# An antibody Fv against a Flexistipes iron-sulfur subunit

A lone phenylalanine, the only aromatic residue in the site, sat among strands rich in isoleucine, leucine and valine. The target was the ubiquinol-cytochrome c reductase iron-sulfur subunit from Flexistipes, possibly just one domain of it. Binding was never measured, and every structure and outcome here was computed.

Target sequence: MDNNINVLSIKCTHLGCTLNVAGDIFKCPCHGSEFKLNGEVIKGPASRDLKEIDFKIENNKIIIYL

Starting Fv: VH: QVQLVQSGAEVKKPGASVKLSCKASGFTLRYLMISWVRQAPGQGLEWMGEIVIALDTPNYAQKFQGRVTITADTSTSTAYMELSSLRSEDTAVYYCARTNSIIRTGDVVIIHTLMSSWGQGTLVTVSS VL: DIQMTQSPSSLSASVGDKVTITCHASQGIPQQLAWYQQKPGKAPKPLIYANVLYDSGVPSRFSGGGSGADYTLTISSLQPEDFATYYCQQVSGSSRTFGQGTKVEIK

Modelled complex:
């Protein structure tokens, strides 16, 4: 499946720390959780995927619904 | 920042095969998509195929189906492209590229398919 | 595979000119299109994805447009560093087809 645009929250699903981009993953500096770039959790203590953020593209603009 | 370093130039005869490498430095590439693109002298860009390194699932342009094999080795963070049955028309610079781009704004990231980081290119010359 | 046709294949322009490059897909590719800039001897650089996502550091004079099967890249006031070859790329299908390129040359 070609998911060409994803919008994700980078708040860790464990306790809400802001994630860092570490090459090909998101990494939580607080407790070491890791997530794929598609938001899938791959290492705890987080147990849920990152929140997907709704968006749309209109009139040559991207609209992100926070 | 991911940097992609490609293997050196090759000179081949028609009918031979070539296998090129593309090594990521600074990070282990488990989940990234790597694409291969070539450019013949004075010509445009031509997409050859891609692989998601950890899934070992390549996807090829129809033109190269049957001649191209794209593989990866996660332990060395290296992608490979092998092109068989070489012809003079295969003379080109071959690039690898990371196919993900990340834009951060506040606590949100936008991830999209764009060839964001490119290797330096490898010249393959096929002389008859 | 989806075919991409750019026009023109080359153009000559002066600093300050408005330049428009078009890209036609053989079928609709709902905003699934990227633009790249390439200078001689260098790997291509990404510019714009889906008309709305600009790579870091891309000047505001660059803009994308179009929908369906027909897309444009516009440079509103050409600068000396913009003389290069530009490529569109569709990413809608299973392959990632490039247009044949548009060379922008100094007049």
């Amino acid at each position: 499946m070609d998911n060409n645009i994803n919008v994700l929250s980078i708040k860790c699903t464990h306790l809400g720390c802001t994630l860092n981009v570490a090459g090909d993953i998101f990494k939580c500096p607080c407790h070491g959780s890791e997530f794929k770039l598609n938001g899938e959790v791959i290492k705890g203590p987080a147990s849920r995927d990152l929140k997907e953020i709704d968006f749309k593209i209109e009139n040559n603009k991207i609209i992100i619904y926070l | 920042q991911v940097q992609l370093v490609q293997s050196g130039a090759e000179v081949k005869k028609p009918g031979a095969s070539v296998k090129l490498s593309c090594k990521a430095s600074g990070f282990t590439l488990r989940y990234l998509m790597i694409s291969w693109v070539r450019q013949a002298p004075g010509q445009g860009l031509e997409w050859m195929g891609e692989i998601v390194i950890a899934l070992d699932t390549p996807n090829y342009a129809q033109k190269f189906q049957g001649r191209v094999t794209i593989t990866a080795d996660t332990s060395t963070s290296t992608a490979y492209m092998e092109l068989s049955s070489l012809r003079s028309e295969d003379t080109a610079v071959y690039y690898c590229a990371r196919t993900n781009s990340i834009i951060r704004t506040g606590d949100v990231v936008i991830i999209h398919t764009l060839m964001s980081s490119w290797g330096q290119g490898t010249l393959v010359t096929v002389s008859s | 595979d989806i075919q991409m046709t750019q026009s023109p294949s080359s153009l000559s322009a002066s600093v300050g000119d408005k330049v428009t490059i078009t890209c036609h897909a053989s079928q609709g590719i709902p905003q699934q299109l990227a633009w790249y800039q390439q200078k001689p001897g260098k790997a291509p650089k990404p510019l714009i994805y889906a008309n709305v996502l600009y790579d870091s550091g891309v000047p505001s004079r660059f803009s994308g447009g179009g929908s369906g099967a027909d897309y444009t890249l516009t440079i509103s006031s050409l600068q000396p560093e913009d003389f290069a070859t530009y490529y569109c790329q569709q990413v809608s299908g299973s392959s990632r087809t490039f247009g044949q390129g548009t060379k922008v040359e100094i007049k």

The prefixes H: and L: mark the binder's heavy and light chains, and target residues have no prefix. Numbering is sequential along each chain and follows no antibody scheme.

In the starting model, CDR-H3 ran alongside the target like an extra strand, pairing backbones with N4, N6, L8 and I10 and laying side chains against F26. CDR-H1 met the turn around D24, while the light chain covered N4, I5 and the stretch from I57 to I62.

## The CDR-H3 strand and its flanks

The first mutant combined I to L at position H:111 with S to D at position L:92. The isoleucine had paired with the N6 backbone and rested on L8 and F26; the serine had no steady contact. With these edits, predicted affinity fell. The leucine kept the pairing but leaned toward N6 and L37, and the aspartate only grazed N4. Isoleucine's branching may have suited the L8 and F26 surface better.

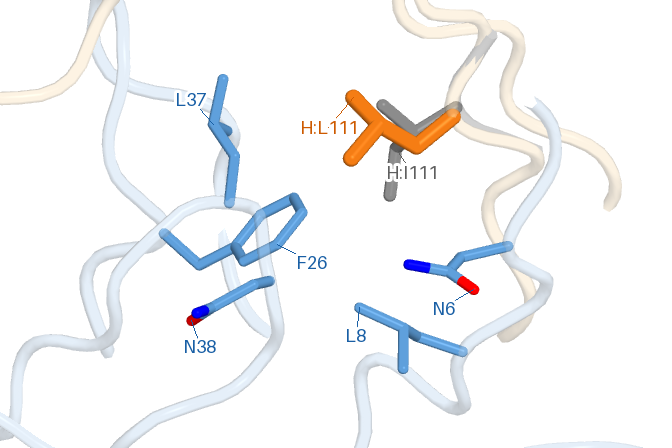
I to L at position H:111 near L8, F26 and L37, with the old side chain gray, the new one orange and target residues blue. Here and below, any dashes link polar atoms that lie close in one sampled model; some don't hold up in repeat predictions, and the text doesn't count them.

Next came Y to E at position H:31 and G to Y at position L:93. The CDR-H1 tyrosine had touched I25, K36 and I42 and hydrogen-bonded to D24 through its backbone; the glycine had no stable partner. Relative to the starting design, this was a far poorer predicted binder. The glutamate formed a salt bridge with K36, and the new tyrosine found no partner. An exposed ion pair probably could not replace the ring's broad contact.

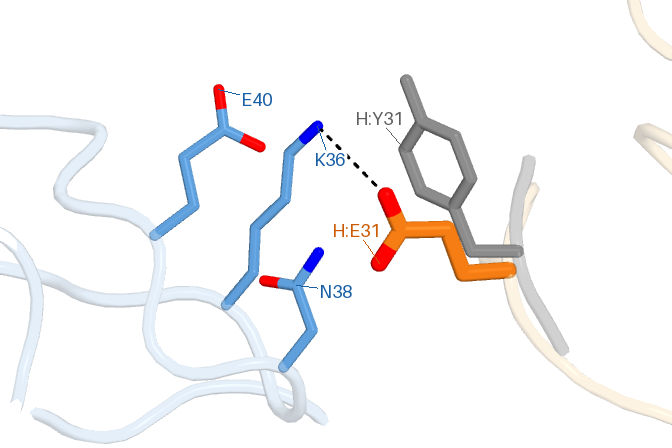
Y to E at position H:31 near K36, with the old binder laid onto the new pose.

G to I at position H:106 was paired with L to R at position L:53. The glycine had brushed I10, and the CDR-L2 leucine had nestled against I5 and I62. Once both edits were in place, modelled binding was much looser. No reliable pose emerged, so the cause was unclear, although a charge between two isoleucines would plausibly be costly.

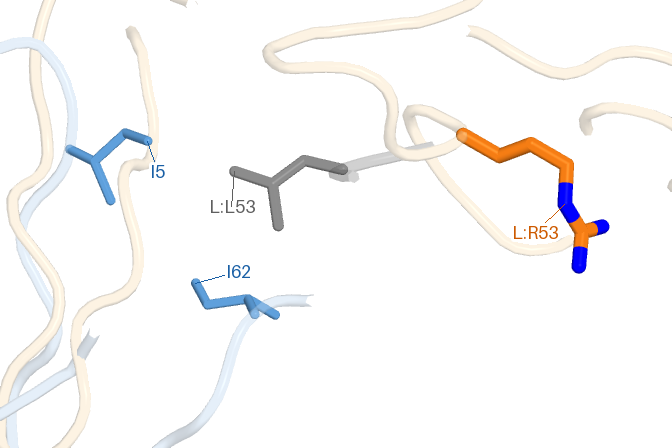
L to R at position L:53 near I5 and I62, with the mutant laid onto the earlier design's pose.

Another mutant carried V to A at position H:109 and V to S at position L:91. The heavy-chain valine had paired with the L8 backbone and touched L8, I10 and F26; the light-chain valine's backbone had bonded to N4. The mutant was expected to bind more tightly and became the best design so far. The backbone bonds survived, the alanine still reached F26, and H:V108 gained I53. Smaller side chains may have let the strand settle, though neither edit was tested alone.

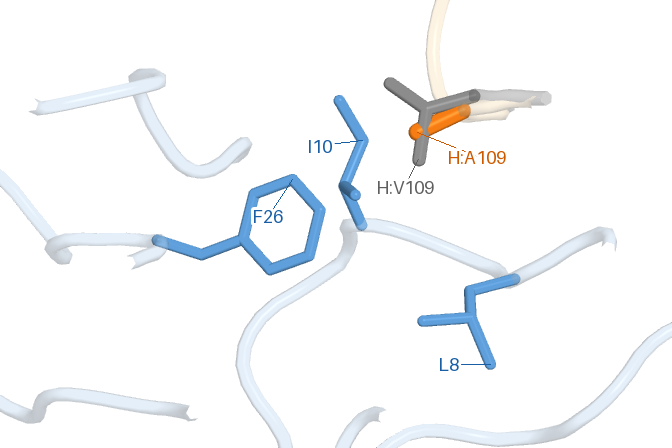
V to A at position H:109 beside L8, I10 and F26.

T to L at position H:105 and Q to H at position L:31 changed residues that had no steady hold on the target. With them in the binder, predicted affinity rose, and both were carried forward. The CDR-L1 histidine lay against I57, while the leucine skimmed I64. The gain may have come from covering more hydrophobic surface at the rim.

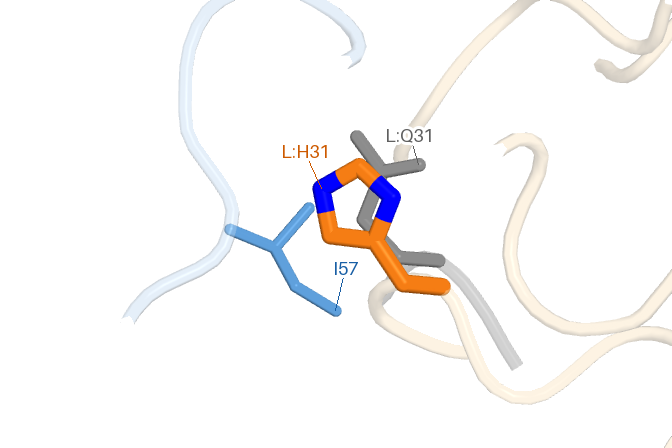
Q to H at position L:31 beside I57.

## The D24 turn and the loop at N4

Y to T at position H:31 went in with R to I at position L:96. The tyrosine had contacted D24, I25 and K36, and the arginine had grazed N4. Compared with the best design so far, the result was a much weaker predicted binder. The threonine touched G23, D24 and I25 but missed K36, and the isoleucine had no lasting contact. H:L29 and H:R30 let go of the turn, suggesting that the ring had helped position CDR-H1.

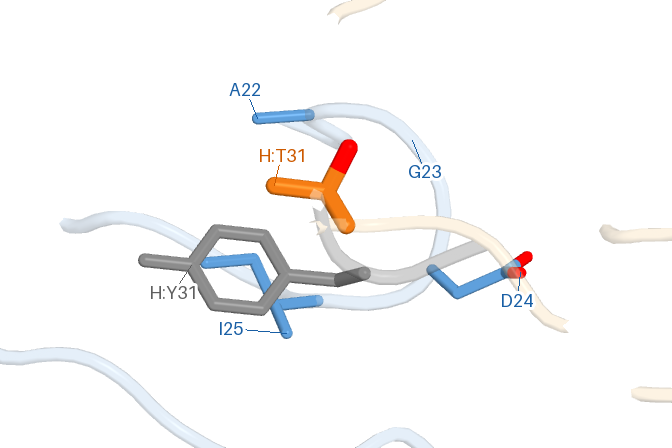
Y to T at position H:31 near G23, D24 and I25, with the old binder laid onto the new pose.

The following mutant joined G to W at position H:106 to S to L at position L:91. The glycine had lightly touched I10 and T18, and the serine's backbone had bonded to N4. After these edits, modelled binding was far looser. The leucine kept that bond and leaned on N4, while the tryptophan only brushed I10. CDR-H1 contacts also rearranged, perhaps because the added bulk disturbed the overall fit.

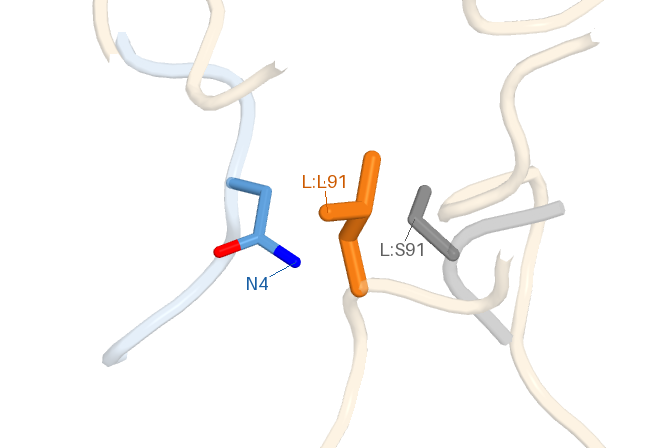
S to L at position L:91 beside N4.

R to P at position H:104 and I to P at position H:111 both fell in CDR-H3. The arginine had lain on I10, and the isoleucine had engaged N6, L8 and F26. This mutant was expected to bind less tightly and was dropped. The pose shifted, H:P104 had no steady partner, and H:P111 touched N6 and L37 without backbone pairing. Proline lacks an amide hydrogen, which likely interrupted the strand.

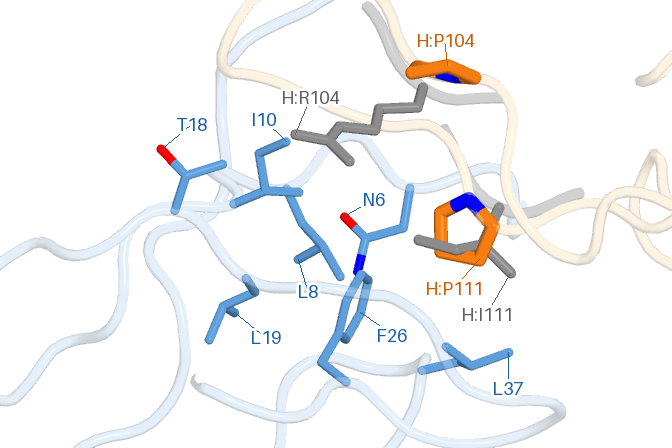
R to P at position H:104 and I to P at position H:111, with N6, L8, I10 and F26.

L to M at position H:29 accompanied Y to V at position L:49. The leucine had touched G23 and D24, and the framework tyrosine had covered N4 and I5. With this pair, predicted affinity fell steeply. The methionine kept only G23, the valine kept only N4, and H:R30 and H:Y31 lost their bonds to D24. Either the disturbed turn or the reduced cover on I5 could have been responsible.

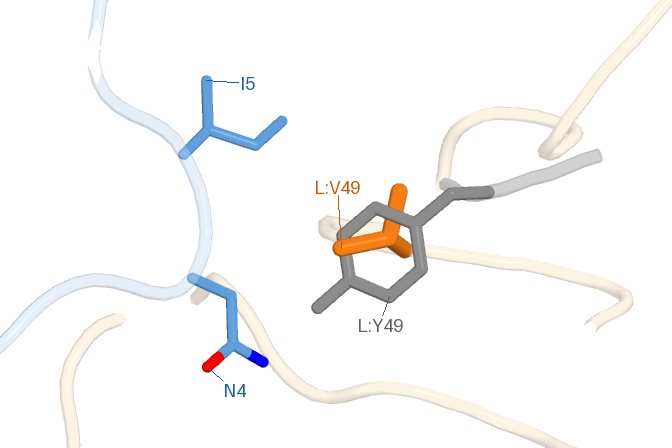
Y to V at position L:49 near N4 and I5.

N to F at position H:100 was tried with G to N at position H:106. The original asparagine had grazed L37, and the glycine I10 and T18. The edits made a far poorer predicted binder than the best design so far. The phenylalanine found no stable partner, and H:N106 stayed marginal. Hydrogen bonds from H:Y31 to D24 and H:R98 to G23 disappeared, for reasons the local contacts did not explain.

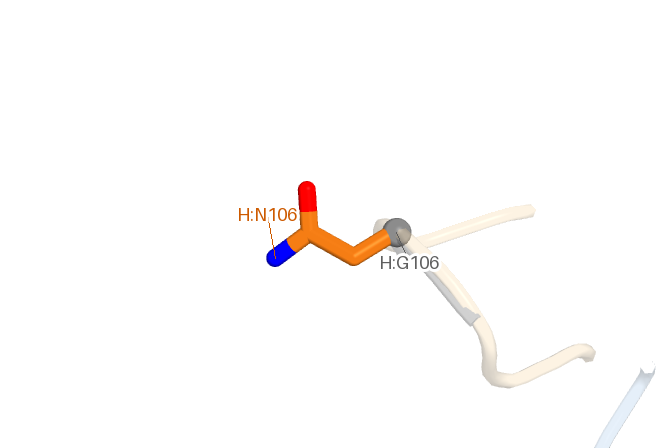
G to N at position H:106, with no target residue close enough to draw.

Q to A at position L:32 came with R to W at position L:96. The glutamine had skimmed D2 and N4, and the arginine N4. Once they were replaced, modelled binding tightened, and this became the best design so far. The alanine met N3 and L:Y49 gained a hydrogen bond to the N3 backbone, while the tryptophan made no steady target contact. Removing long polar side chains may have made room for the target's N-terminal loop.

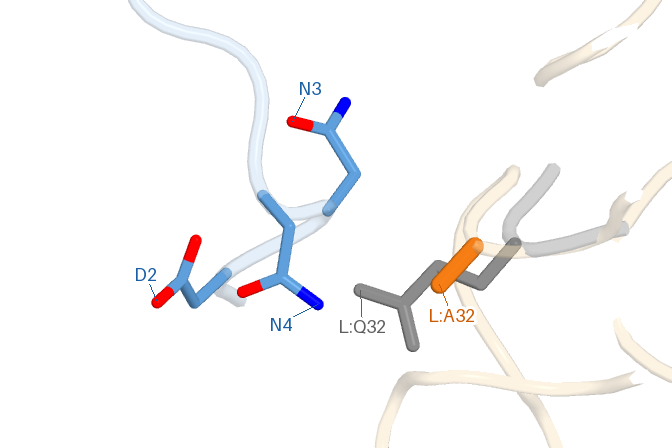
Q to A at position L:32 beside D2, N3 and N4.

## The CDR-H3 tip and the strand's hydrophobic partners

V to E at position H:108 and I to G at position H:110 altered residues that had rested on I53 and on V7 and I64, respectively. The mutant was expected to bind far less tightly. Its pose was too uncertain to read. Charge beside I53, lost hydrophobic contact and a more flexible strand were all plausible causes.

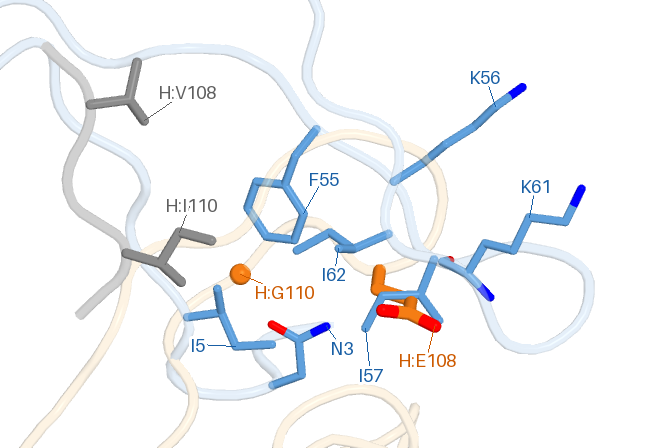
V to E at position H:108 and I to G at position H:110 near I5, F55 and I62, with the mutant laid onto the earlier design's pose.

G to L at position H:106 was combined with S to L at position L:91. The glycine still brushed I10 and T18, and the serine still bonded to N4. With both leucines, predicted affinity roughly held, and the best design so far stayed unchanged. The contacts were essentially the same. This cast suspicion on the tryptophan in the earlier mutant containing L:L91, although the light chain had since changed.

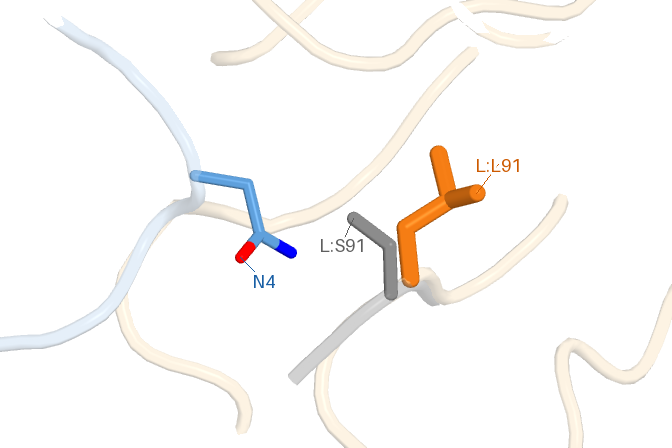
S to L at position L:91 next to N4.

G to F at position H:106 was then paired with I to Y at position H:110. The glycine had sat at the edge of I10 and T18, and the isoleucine against V7 and I64. Against the best design so far, this was a much poorer predicted binder. The model offered no trustworthy pose. Either ring might have been too bulky for its place.

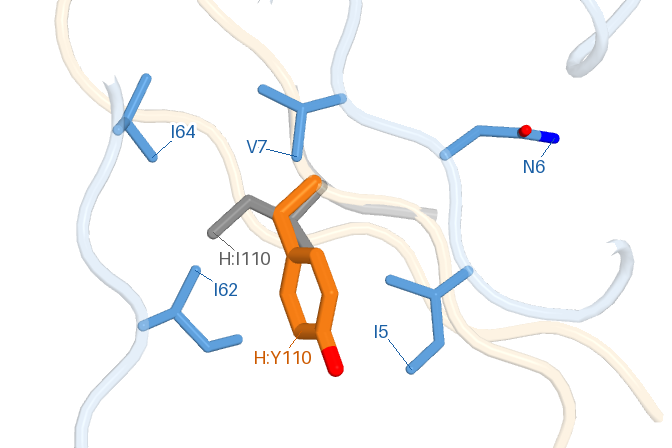
I to Y at position H:110 near V7, I62 and I64.

## CDR-H1 and the edges of the site

R to W at position H:30 went with S to R at position L:92. The original arginine's backbone had bonded to D24, and the serine had grazed D2. Once the edits were made, modelled binding loosened greatly. The tryptophan lay on A22 and I25, and the new arginine formed a salt bridge with D2. However, the H:30 bond to D24 vanished and H:Y31 lost D24 and K36, which probably outweighed the gains.

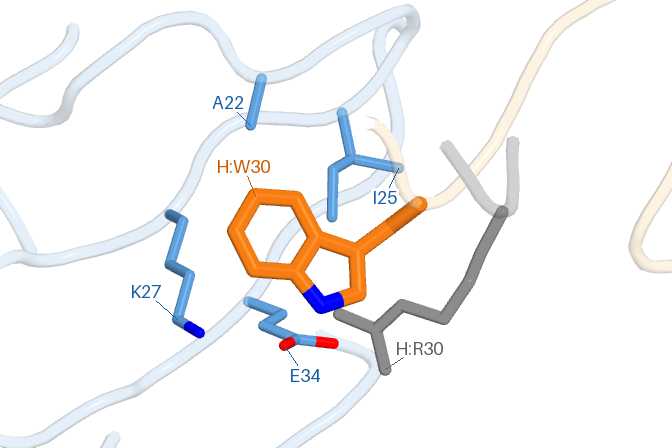
R to W at position H:30 near A22 and I25, with the old binder laid onto the new pose.

F to L at position H:27 was tested with S to G at position L:92. The phenylalanine had covered A22 and G23, and the serine had been just within reach of D2. The mutant was expected to bind much less tightly. The leucine lost steady contact, the glycine merely brushed N4, and L:Y49 lost its bond to N3. A flat ring may have suited the shallow surface at A22 and G23 better.

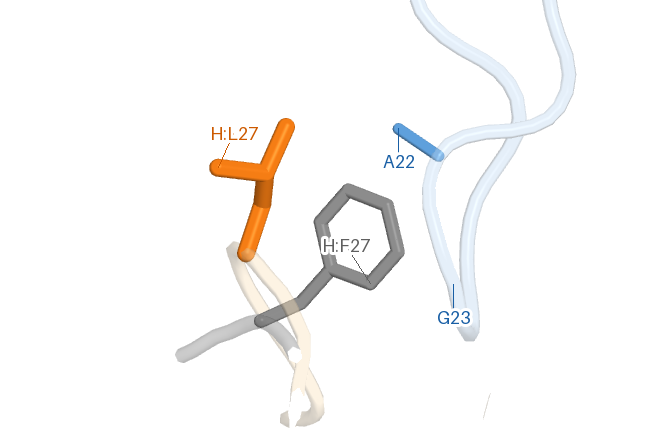
F to L at position H:27 near A22 and G23.

R to K at position H:104 came with Y to W at position L:49. The arginine had lain along I10, while the tyrosine had touched N3 and I5 and bonded to the N3 backbone. With these edits, predicted affinity dropped sharply. The lysine kept I10 and added a bond to the L19 backbone. The tryptophan kept only I5, and nearby L:V52 and L:L53 lost I57 and I5, so the larger ring may have displaced CDR-L2.

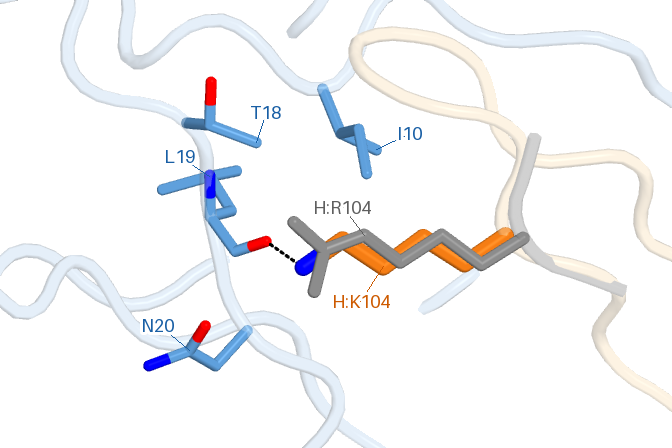
R to K at position H:104 near I10 and L19.

## What the target wanted

The best design overall carried H:L105, H:A109, L:H31, L:A32, L:S91 and L:W96. It was predicted to bind far better than the start, with a confidently modelled interface.

Final Fv: VH: QVQLVQSGAEVKKPGASVKLSCKASGFTLRYLMISWVRQAPGQGLEWMGEIVIALDTPNYAQKFQGRVTITADTSTSTAYMELSSLRSEDTAVYYCARTNSIIRLGDVAIIHTLMSSWGQGTLVTVSS VL: DIQMTQSPSSLSASVGDKVTITCHASQGIPHALAWYQQKPGKAPKPLIYANVLYDSGVPSRFSGGGSGADYTLTISSLQPEDFATYYCQQSSGSSWTFGQGTKVEIK

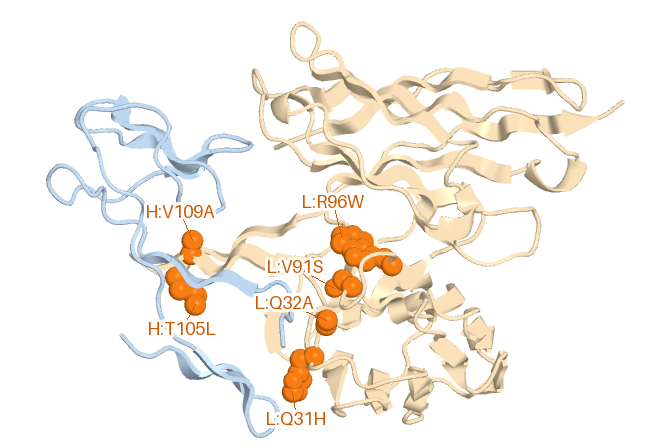
The whole final complex, with the target pale blue, the binder pale orange and side chains that differ from the start shown as orange spheres.

Because edits came in pairs, preferences at single positions remained inferences. The predictions favored an unbroken CDR-H3 strand, with H:D107, H:A109, H:I111 and H:T113 pairing with I10, L8, N6 and N4. Its side chains did best as branched hydrophobes at H:108, H:110 and H:111, with a small residue at H:109 against F26.

Around the D24 turn, they favored aromatic rings at H:27 and H:31 and intact backbone bonds from CDR-H1. On the light chain, they favored tyrosine at L:49, hydrophobes at L:52 and L:53, histidine at L:31 against I57, and a small side chain at L:32 beside N3.

The predictions argued against proline or glycine within the paired strand, aromatic bulk at H:106, charges facing hydrophobic patches, and new salt bridges gained at the expense of CDR-H1's hold on the turn.